# Residue swaps at an antibody Fv interface with a DUF7736 domain-containing protein

The target is a DUF7736 domain-containing protein from Alphaproteobacteria.

Target sequence: MDRLTTEQAAIIGAFTGIACGPFSDIHKLAEQRLGRPIWTHEFAIEGVIVQLREAVREDFLAICATPAPEGDGA

Starting antibody Fv, heavy chain and light chain: VH: EVKLEESGGGLVQPGGSMKLSCVASGFTSSSYLMNWVRQSPEKGLEWVAEILRFFQVLVTYYAESVKGRFTISSDKSKRSVYLQMNNLRAEDTGIYFCSLVVDVDWYWGQGTLVTVSS VL: QAVVTQESALTTSPGETVTLTCRSSTGAVREGNGANWVQEKPDHLFTGLIGGTSNRLPGVPARFSGSLIGDKAALTITGAQTDDEAIYFCALYYEDYWVFGGGTKLTVL

The predicted pose of the binder on its target:
Amino acid sequence: MDRLTTEQAAIIGAFTGIACGPFSDIHKLAEQRLGRPIWTHEFAIEGVIVQLREAVREDFLAICATPAPEGDGA
Amino acid sequence: EVKLEESGGGLVQPGGSMKLSCVASGFTSSSYLMNWVRQSPEKGLEWVAEILRFFQVLVTYYAESVKGRFTISSDKSKRSVYLQMNNLRAEDTGIYFCSLVVDVDWYWGQGTLVTVSS
Amino acid sequence: QAVVTQESALTTSPGETVTLTCRSSTGAVREGNGANWVQEKPDHLFTGLIGGTSNRLPGVPARFSGSLIGDKAALTITGAQTDDEAIYFCALYYEDYWVFGGGTKLTVL
């Protein structure tokens, strides 16, 4: 079984709050996507949490199971 | 209404250990900070340790004066935070307050006295 | 580590406006420092007043306000009351730790 990449784990953590890797990876991702230093207490601030979720939403949605191919051959 | 209740303080000899507890209720946020802050006559208010809960993710930080001796931990099901204090010194004497930060609002408990004396 | 500095004592009278300040050794206080103001009354009773520079906590009287003035965080009490006699601490956040000021003893005569 393939494990999540570090980046995928951080995206899941940032969007859902489910711990798939260390907080430091989520923190680094947040700074990259929000384009500024983010201090630890800001992760408890609702406006910042909303901004972070929006910043990673498309990345999170791209972590999808590949749809089953339409049947085919018959 | 937010409520914080500390317990576990008392008298301990230098080199000893003690565990403080804090129970928090009256809030619904899944992301918040819990801190231990102590007050002494010599140093006033001093931040000691912090645990950030970001939903299911936890991270801890410590003041340099307690790093390696104190451990902050939490019990998610009980909305509790603990401070394990080892190798206690006279300068650790003080009133220890549990505090909760939700968004930008800082709530305080009533404190528990820790006395480190021979 | 940063040092946070407050006036040691201030005296005011009922009905007057008084401003307490909170200075950082690292430079100008900014919104990111999350300036927090807390009131201590006798028997170590701490009550949060202001968080995030200017946000009053629930139940805090409107006469308390927070702001940035120049390079400092400020707590302003507009129309001080005798019951406001207390020690007021500010706290500033720096990346991953909090620093408290030494507190301002406010006397209301």

The structures and binding effects described here are computed by prediction models, not measured, and may not reflect real binding. Residues are numbered sequentially along each chain.

## Light-chain CDR-L1 and CDR-L3

**Round 1** swapped light-chain Gly32 to Tyr. In CDR-L1, Gly32 had offered only a backbone hydrogen bond to target His41. Re: light-chain Gly32 to Tyr on this binder, the prediction was tighter binding, and the swap joined the current lead. Tyr32 kept the backbone bond and laid its side chain against target Trp39. An aromatic ring probably suits that aromatic neighbor, which glycine had no side chain to meet.

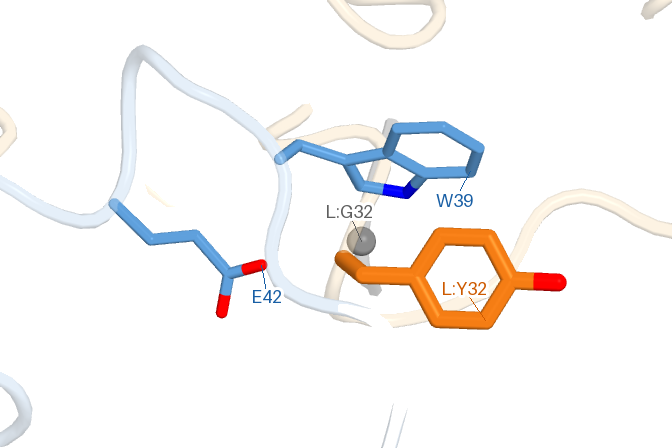
Light-chain Gly32 to Tyr near target Trp39 and Glu42, with the old side chain in gray, the new one in orange and the target's residues in blue. Only one of the repeated predictions is pictured each time, with dashes for its possible hydrogen bonds; some don't hold up in repeat predictions, and the text doesn't count them.

**Round 2** swapped light-chain Tyr93 to Arg. This CDR-L3 residue had rested against target Trp39, Thr40 and His41. My guess, following the prediction, is that the swap left binding about unchanged, so Tyr93 stayed. Arg93 hydrogen-bonded to target Thr40 and still touched His41, but lost Trp39. A new polar contact may have offset the lost aromatic one.

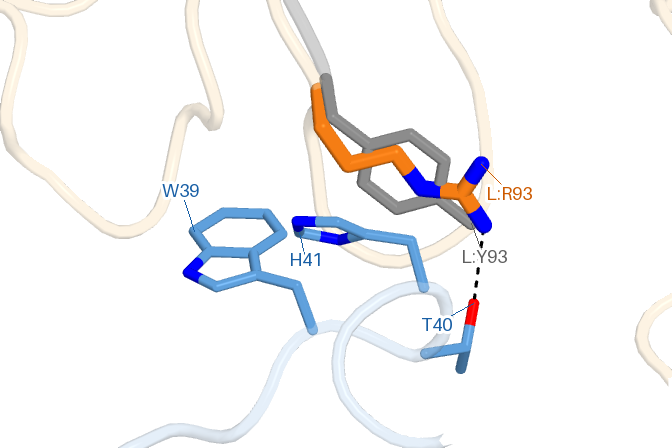
Light-chain Tyr93 to Arg beside target Trp39, Thr40 and His41.

## Heavy-chain CDR-H1 and CDR-H2

**Round 3** swapped heavy-chain Ser31 to Ile. In CDR-H1, the Ser31 side chain had hydrogen-bonded to the backbone of target Phe43. Affinity annotation (heavy-chain Ser31 to Ile): a large predicted decline from the current lead, so the swap was dropped. Ile31 touched target Ala44 and Ile49 instead. Losing the polar contact may have mattered, though the new nonpolar contacts leave the size of the drop unexplained.

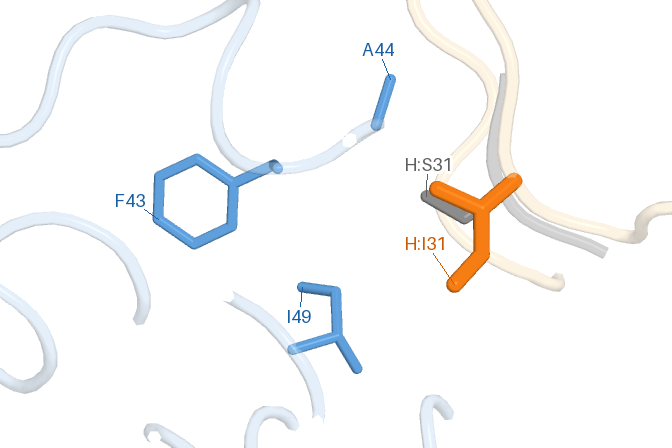
Heavy-chain Ser31 to Ile near target Phe43, Ala44 and Ile49.

**Round 4** swapped heavy-chain Leu33 to Val. Also in CDR-H1, Leu33 had sat against target His41. Re: heavy-chain Leu33 to Val, the modelled binder held the target more loosely, and Leu33 was kept. Val33 lost His41 and only grazed target Ala44, while light-chain Tyr32 lost its backbone bond to His41. The shorter side chain probably filled the space less well.

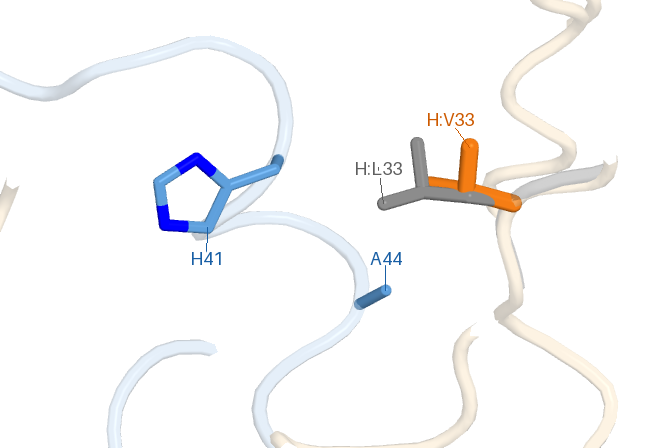
Heavy-chain Leu33 to Val near target His41 and Ala44.

**Round 5** swapped heavy-chain Phe54 to Tyr. In CDR-H2, Phe54 had pressed on target Phe43. My guess, again from the prediction, is that binding stayed about the same, and Phe54 remained in the current lead. Tyr54 kept Phe43, added contacts with target Ala14, Gly17 and Ile49, and hydrogen-bonded to the Ala14 backbone. The contacts alone do not explain why these additions brought no predicted benefit.

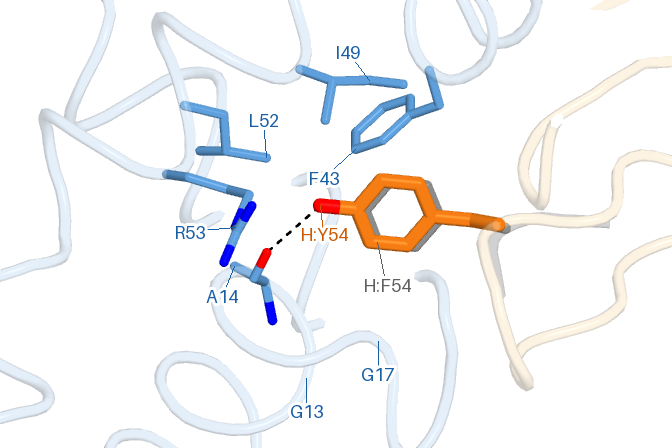
Heavy-chain Phe54 to Tyr among target Gly13, Ala14, Gly17, Phe43, Ile49, Leu52 and Arg53.

**Round 6** swapped heavy-chain Leu33 to Gly, again replacing the residue that met target His41. Affinity annotation (heavy-chain Leu33 to Gly): a large predicted decline, so Leu33 stayed. Gly33 only brushed target Ala44, and heavy-chain Leu52 lost its contacts with target Phe23 and Phe43. Removing the side chain altogether probably left a gap, which fits the smaller loss with valine.

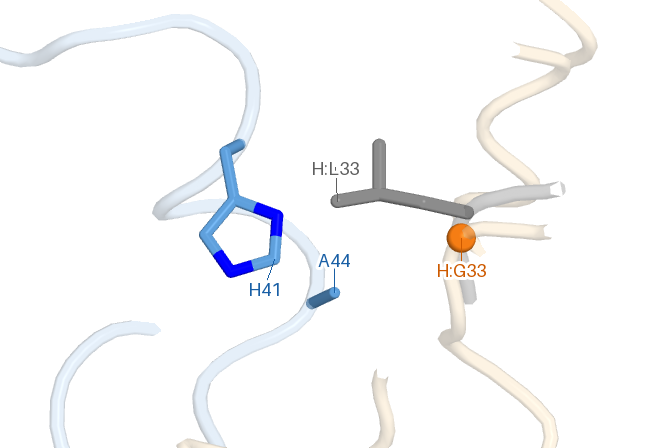
Heavy-chain Leu33 to Gly near target His41 and Ala44.

## Heavy-chain CDR-H2 with light-chain CDR-L3

**Round 7** made three swaps: heavy-chain Val57 to Ile, light-chain Tyr93 to Arg and light-chain Glu95 to Arg. Val57 had touched target Ala19 and Phe23; Tyr93 had covered Trp39, Thr40 and His41; Glu95 had rested on Trp39 and bonded to Thr40 through its backbone. Re: this trio, the prediction was tighter binding, and all three swaps entered the current lead. Ile57 now met target Gly17, Ile18 and Ala19. Arg93 reached Thr40 and His41, while Arg95 formed a salt bridge with target Glu31 and a hydrogen bond to His27, keeping Trp39 and Thr40. Opposite charges at Glu31 may have helped, but the gain belongs to the set. It came even though heavy-chain Ser31 lost its bond to Phe43.

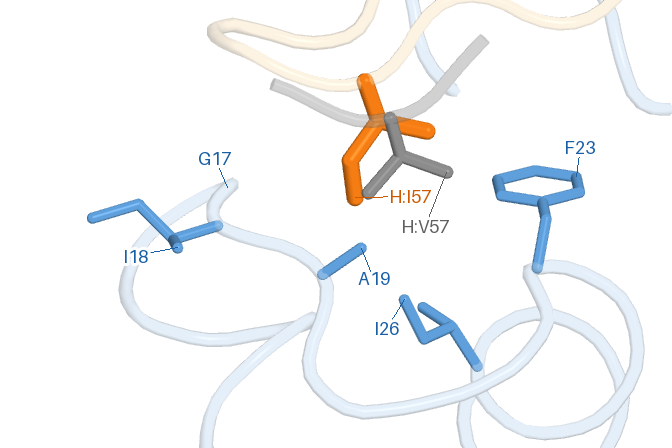
Heavy-chain Val57 to Ile near target Gly17, Ile18, Ala19, Phe23 and Ile26.

**Round 8** combined heavy-chain Gln56 to Asn, heavy-chain Ile57 to Leu and light-chain Tyr94 to Leu. Gln56 had paired its backbone with target Gly17 and touched Ile18; Ile57 had met Gly17, Ile18 and Ala19; Tyr94 had only skimmed Trp39. My guess, given a much poorer prediction, is that the trio weakened binding badly; none was kept. Asn56 bonded to the Ala19 backbone but lost the Gly17 pairing, Leu57 shifted to Ala19 and Phe23, and Leu94 still skimmed Trp39. Losing the backbone pairing may have hurt, but the swaps cannot be separated.

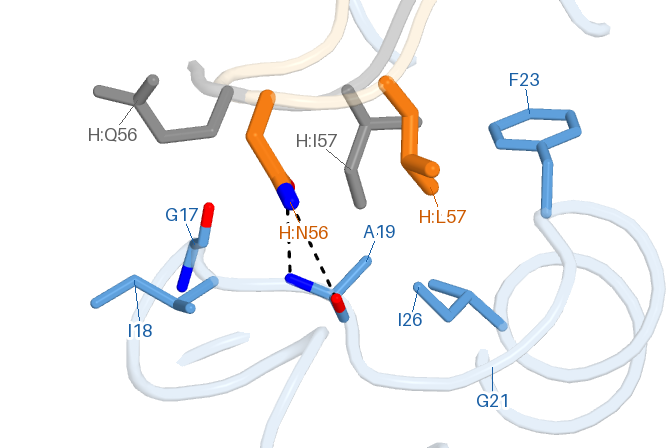
Heavy-chain Ile57 to Leu and Gln56 to Asn near target Gly17, Ile18, Ala19, Gly21, Phe23 and Ile26.

## Heavy-chain CDR-H1 and CDR-H2 with the light-chain loops

**Round 9** brought heavy-chain Tyr32 to Phe, heavy-chain Leu52 to Phe and light-chain Tyr32 to Arg. Heavy-chain Tyr32 had grazed target Ala44, Leu52 had touched Phe23, Thr40 and Phe43, and light-chain Tyr32 had lain against Trp39. Affinity annotation (these three swaps): a large predicted decline, and the current lead stood. All three new residues kept those contacts, and light-chain Arg32 regained a backbone bond to His41. Elsewhere, heavy-chain Asp103 lost its bond to the Glu46 backbone. The bulkier Phe52 may have disturbed its neighbors, but the direct contacts do not settle it.

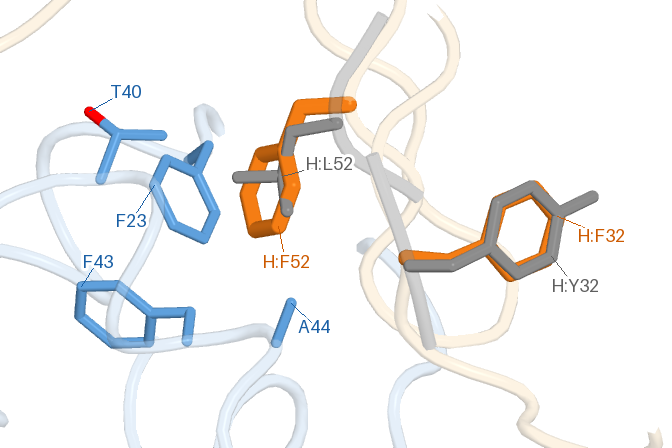
Heavy-chain Leu52 to Phe and Tyr32 to Phe near target Phe23, Thr40, Phe43 and Ala44.

**Round 10** joined heavy-chain Ser31 to Met, heavy-chain Phe54 to Arg and light-chain Arg95 to Ile. Ser31 had lightly met target Phe43, Ala44 and Ile49; Phe54 had pressed on Gly17, Phe43 and Ile49; Arg95 had held Glu31, His27, Trp39 and Thr40. Re: this trio, binding was predicted to be far looser, and all three were dropped. The model could not place the complex reliably, so there are no new contacts to read. A charged Arg54 beside nonpolar Phe43 and Ile49 is one plausible problem, but not an isolated one.

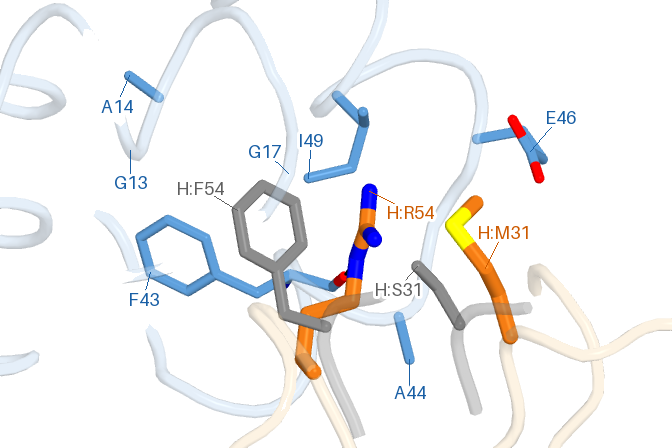
Heavy-chain Phe54 to Arg and Ser31 to Met near target Gly13, Ala14, Gly17, Phe43, Ala44, Glu46 and Ile49.

**Round 11** swapped light-chain Tyr32 to Gln, at the CDR-L1 position resting on target Trp39. My guess, on the strength of the prediction, is that this swap strengthened binding, and Gln32 entered the current lead. It kept Trp39, made side-chain hydrogen bonds to the Pro37 backbone and to Glu42, and had a backbone bond to His41. An uncharged polar side chain probably suits this mixed surface.

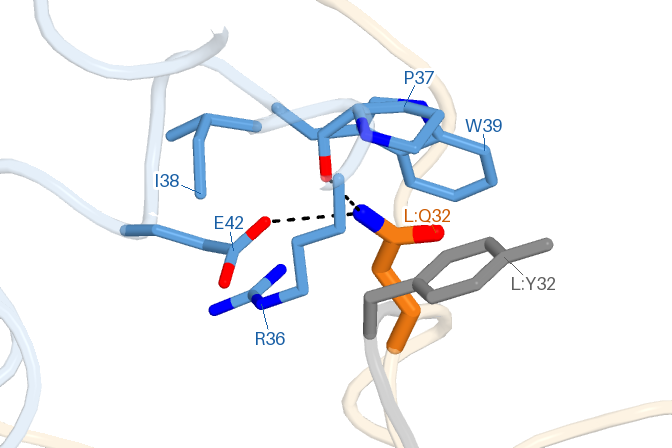
Light-chain Tyr32 to Gln near target Arg36, Pro37, Ile38, Trp39 and Glu42.

## Heavy-chain loops and light-chain position 95

**Round 12** tried heavy-chain Ser31 to Arg, heavy-chain Phe54 to Trp and heavy-chain Asp103 to Asn. Ser31 had lightly met Phe43, Ala44 and Ile49; Phe54 had covered Gly17, Phe43 and Ile49; Asp103, in CDR-H3, had bonded to the Glu46 backbone despite the like charge nearby. Affinity annotation (these three swaps): a large predicted decline, with none retained. Arg31 touched Ile49, Trp54 reached Phe23 and Leu52 but left Gly17, and Asn103 kept its bond. Gln56 lost its backbone pairing with Gly17, perhaps because the larger Trp54 crowded the loop.

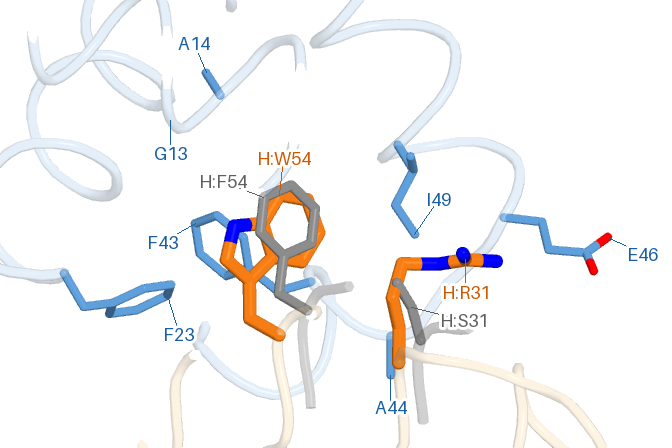
Heavy-chain Phe54 to Trp and Ser31 to Arg near target Gly13, Ala14, Phe23, Phe43, Ala44, Glu46 and Ile49.

**Round 13** paired heavy-chain Tyr32 to Phe and heavy-chain Ile57 to Val with light-chain Arg95 to Trp. Tyr32 had grazed Ala44, Ile57 had met Gly17, Ile18 and Ala19, and Arg95 had held Glu31, Trp39 and Thr40. Re: this trio, the modelled binding was looser, and the current lead was unchanged. Phe32 still grazed Ala44, Val57 moved to Ala19 and Phe23, and Trp95 kept Trp39 and Thr40 and touched His27, but lost the salt bridge. The smaller Val57 may have fitted less well; the cause remains shared.

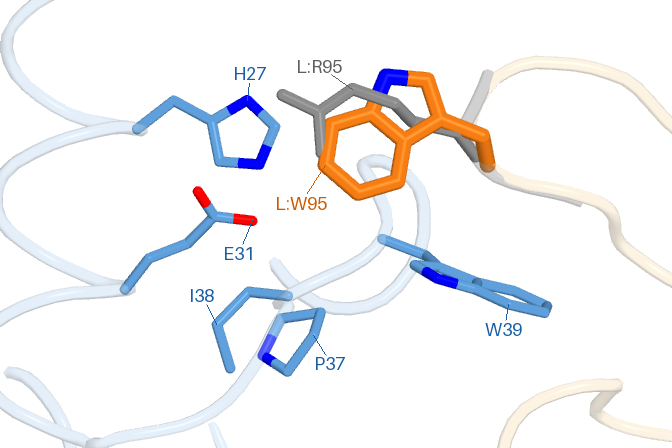
Light-chain Arg95 to Trp near target His27, Glu31, Pro37, Ile38 and Trp39.

**Round 14** swapped light-chain Arg95 to Glu alone, replacing the partner of target Glu31. My guess, as predicted, is that binding stayed about the same, and Arg95 remained. Glu95 lost the salt bridge but kept Trp39 and the backbone bonds to Thr40. Those shared contacts may matter more here than the charge pairing.

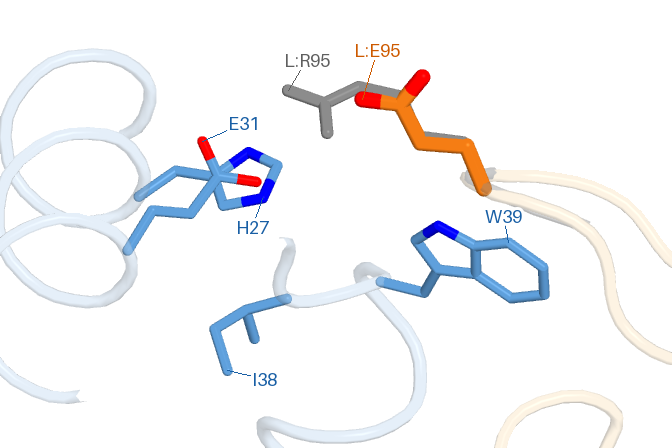
Light-chain Arg95 to Glu near target His27, Glu31, Ile38 and Trp39.

## Heavy-chain CDR-H2 and CDR-H3 with the light-chain loops

**Round 15** made heavy-chain Leu52 to Ile, heavy-chain Asp103 to Tyr and light-chain Arg93 to Lys. Leu52 had touched Phe23 and Phe43, Asp103 had bonded to the Glu46 backbone, and Arg93 had reached Thr40 and His41. Affinity annotation (these three swaps): a large predicted decline, so all were discarded. Ile52 met only Thr40, and Tyr103 touched Glu46 without the hydrogen bond, while Lys93 matched the contacts of Arg93. The losses at 52 and 103 are the likelier causes, though neither was tested alone.

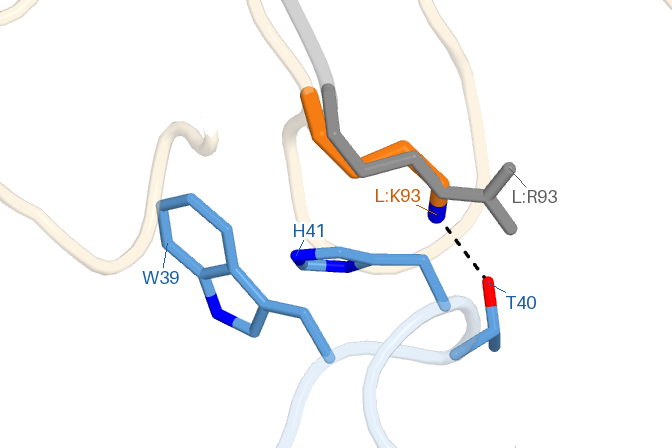
Light-chain Arg93 to Lys near target Trp39, Thr40 and His41.

**Round 16** put together heavy-chain Gln56 to Asn, light-chain Gln32 to Arg and light-chain Arg95 to Glu. Gln56 had paired with Gly17 and touched Ile18; Gln32 had bonded to Pro37, His41 and Glu42 while resting on Trp39; Arg95 had held Glu31, Trp39 and Thr40. Re: this trio, looser binding was predicted, and the current lead held. Asn56 kept the pairing but lost Ile18, Arg32 kept only Trp39, and Glu95 lost the salt bridge alone. Since Glu95 had been neutral by itself, the lost polar contacts at 32 may explain part of the drop.

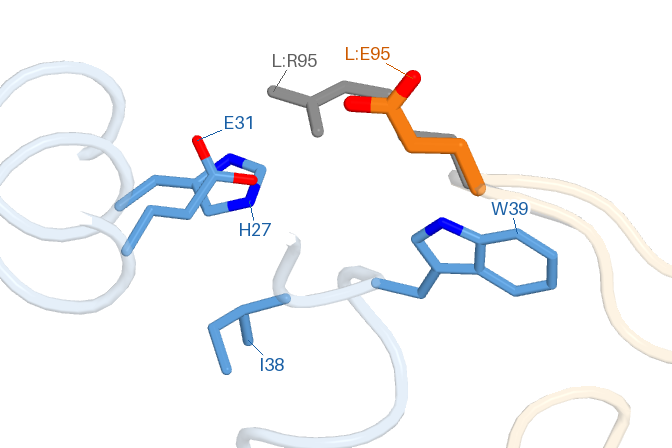
Light-chain Arg95 to Glu near target His27, Glu31, Ile38 and Trp39.

**Round 17** swapped light-chain Tyr94 to Trp, in CDR-L3, where Tyr94 had only skimmed target Trp39. My guess, in line with the prediction, is that binding was about unchanged, and Tyr94 stayed. Trp94 met Trp39 more fully, and Arg95 gained a hydrogen bond to His27. One aromatic ring replacing another may simply have changed too little.

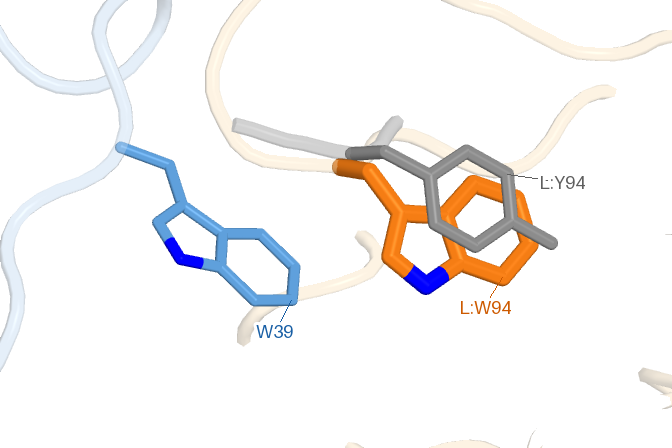
Light-chain Tyr94 to Trp beside target Trp39.

The best design was the lead set in round 11, carrying heavy-chain Ile57 and light-chain Gln32, Arg93 and Arg95. It was predicted to bind far better than the start.

Final heavy chain and light chain: VH: EVKLEESGGGLVQPGGSMKLSCVASGFTSSSYLMNWVRQSPEKGLEWVAEILRFFQILVTYYAESVKGRFTISSDKSKRSVYLQMNNLRAEDTGIYFCSLVVDVDWYWGQGTLVTVSS VL: QAVVTQESALTTSPGETVTLTCRSSTGAVREQNGANWVQEKPDHLFTGLIGGTSNRLPGVPARFSGSLIGDKAALTITGAQTDDEAIYFCALRYRDYWVFGGGTKLTVL

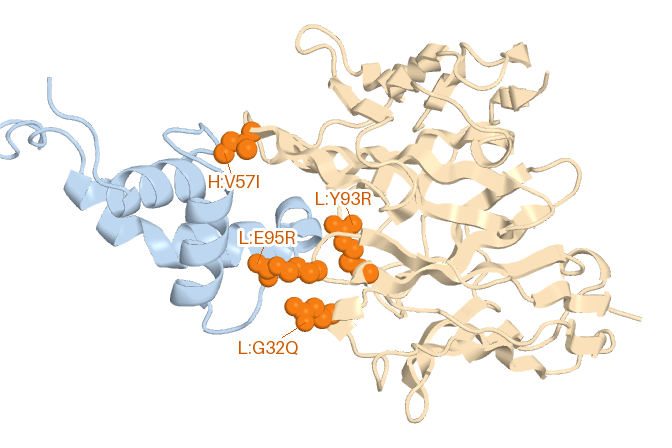
The whole final complex, with the target in pale blue, the binder in pale orange and the side chains that differ from the start as orange spheres.

## What this target wants from a binder

The predictions favor a nonpolar heavy-chain face. Leu33 is the clearest case: valine was worse and glycine much worse. Leu52 sits against Phe23 and Phe43, and neither phenylalanine nor isoleucine appeared in a successful combination. Position 54 accepts Phe or Tyr; Trp and Arg appeared only in combinations that fell sharply. Ile57 arrived with a successful set, so its own share is unknown.

Polar heavy-chain positions deserve care. Ser31 is best left alone, since isoleucine was much worse, although its hydrogen bond to Phe43 was absent from the later leads and cannot be the whole reason. Gln56, paired with Gly17, and Asp103, bonded to the Glu46 backbone, are sensible to keep, but their replacements were never tested alone.

On the light chain, position 32 favors an uncharged polar side chain that can rest on Trp39 and bond nearby: Gln was predicted better than Tyr, and Tyr better than Gly. Arg there appeared only in losing sets. Position 93 tolerates Tyr or Arg, 94 Tyr or Trp, and 95 Arg or Glu, so the salt bridge to Glu31 looks optional.

Above all, avoid shrinking Leu33 or making Ser31 nonpolar. Treat warnings drawn from combined swaps as provisional until each is tested alone.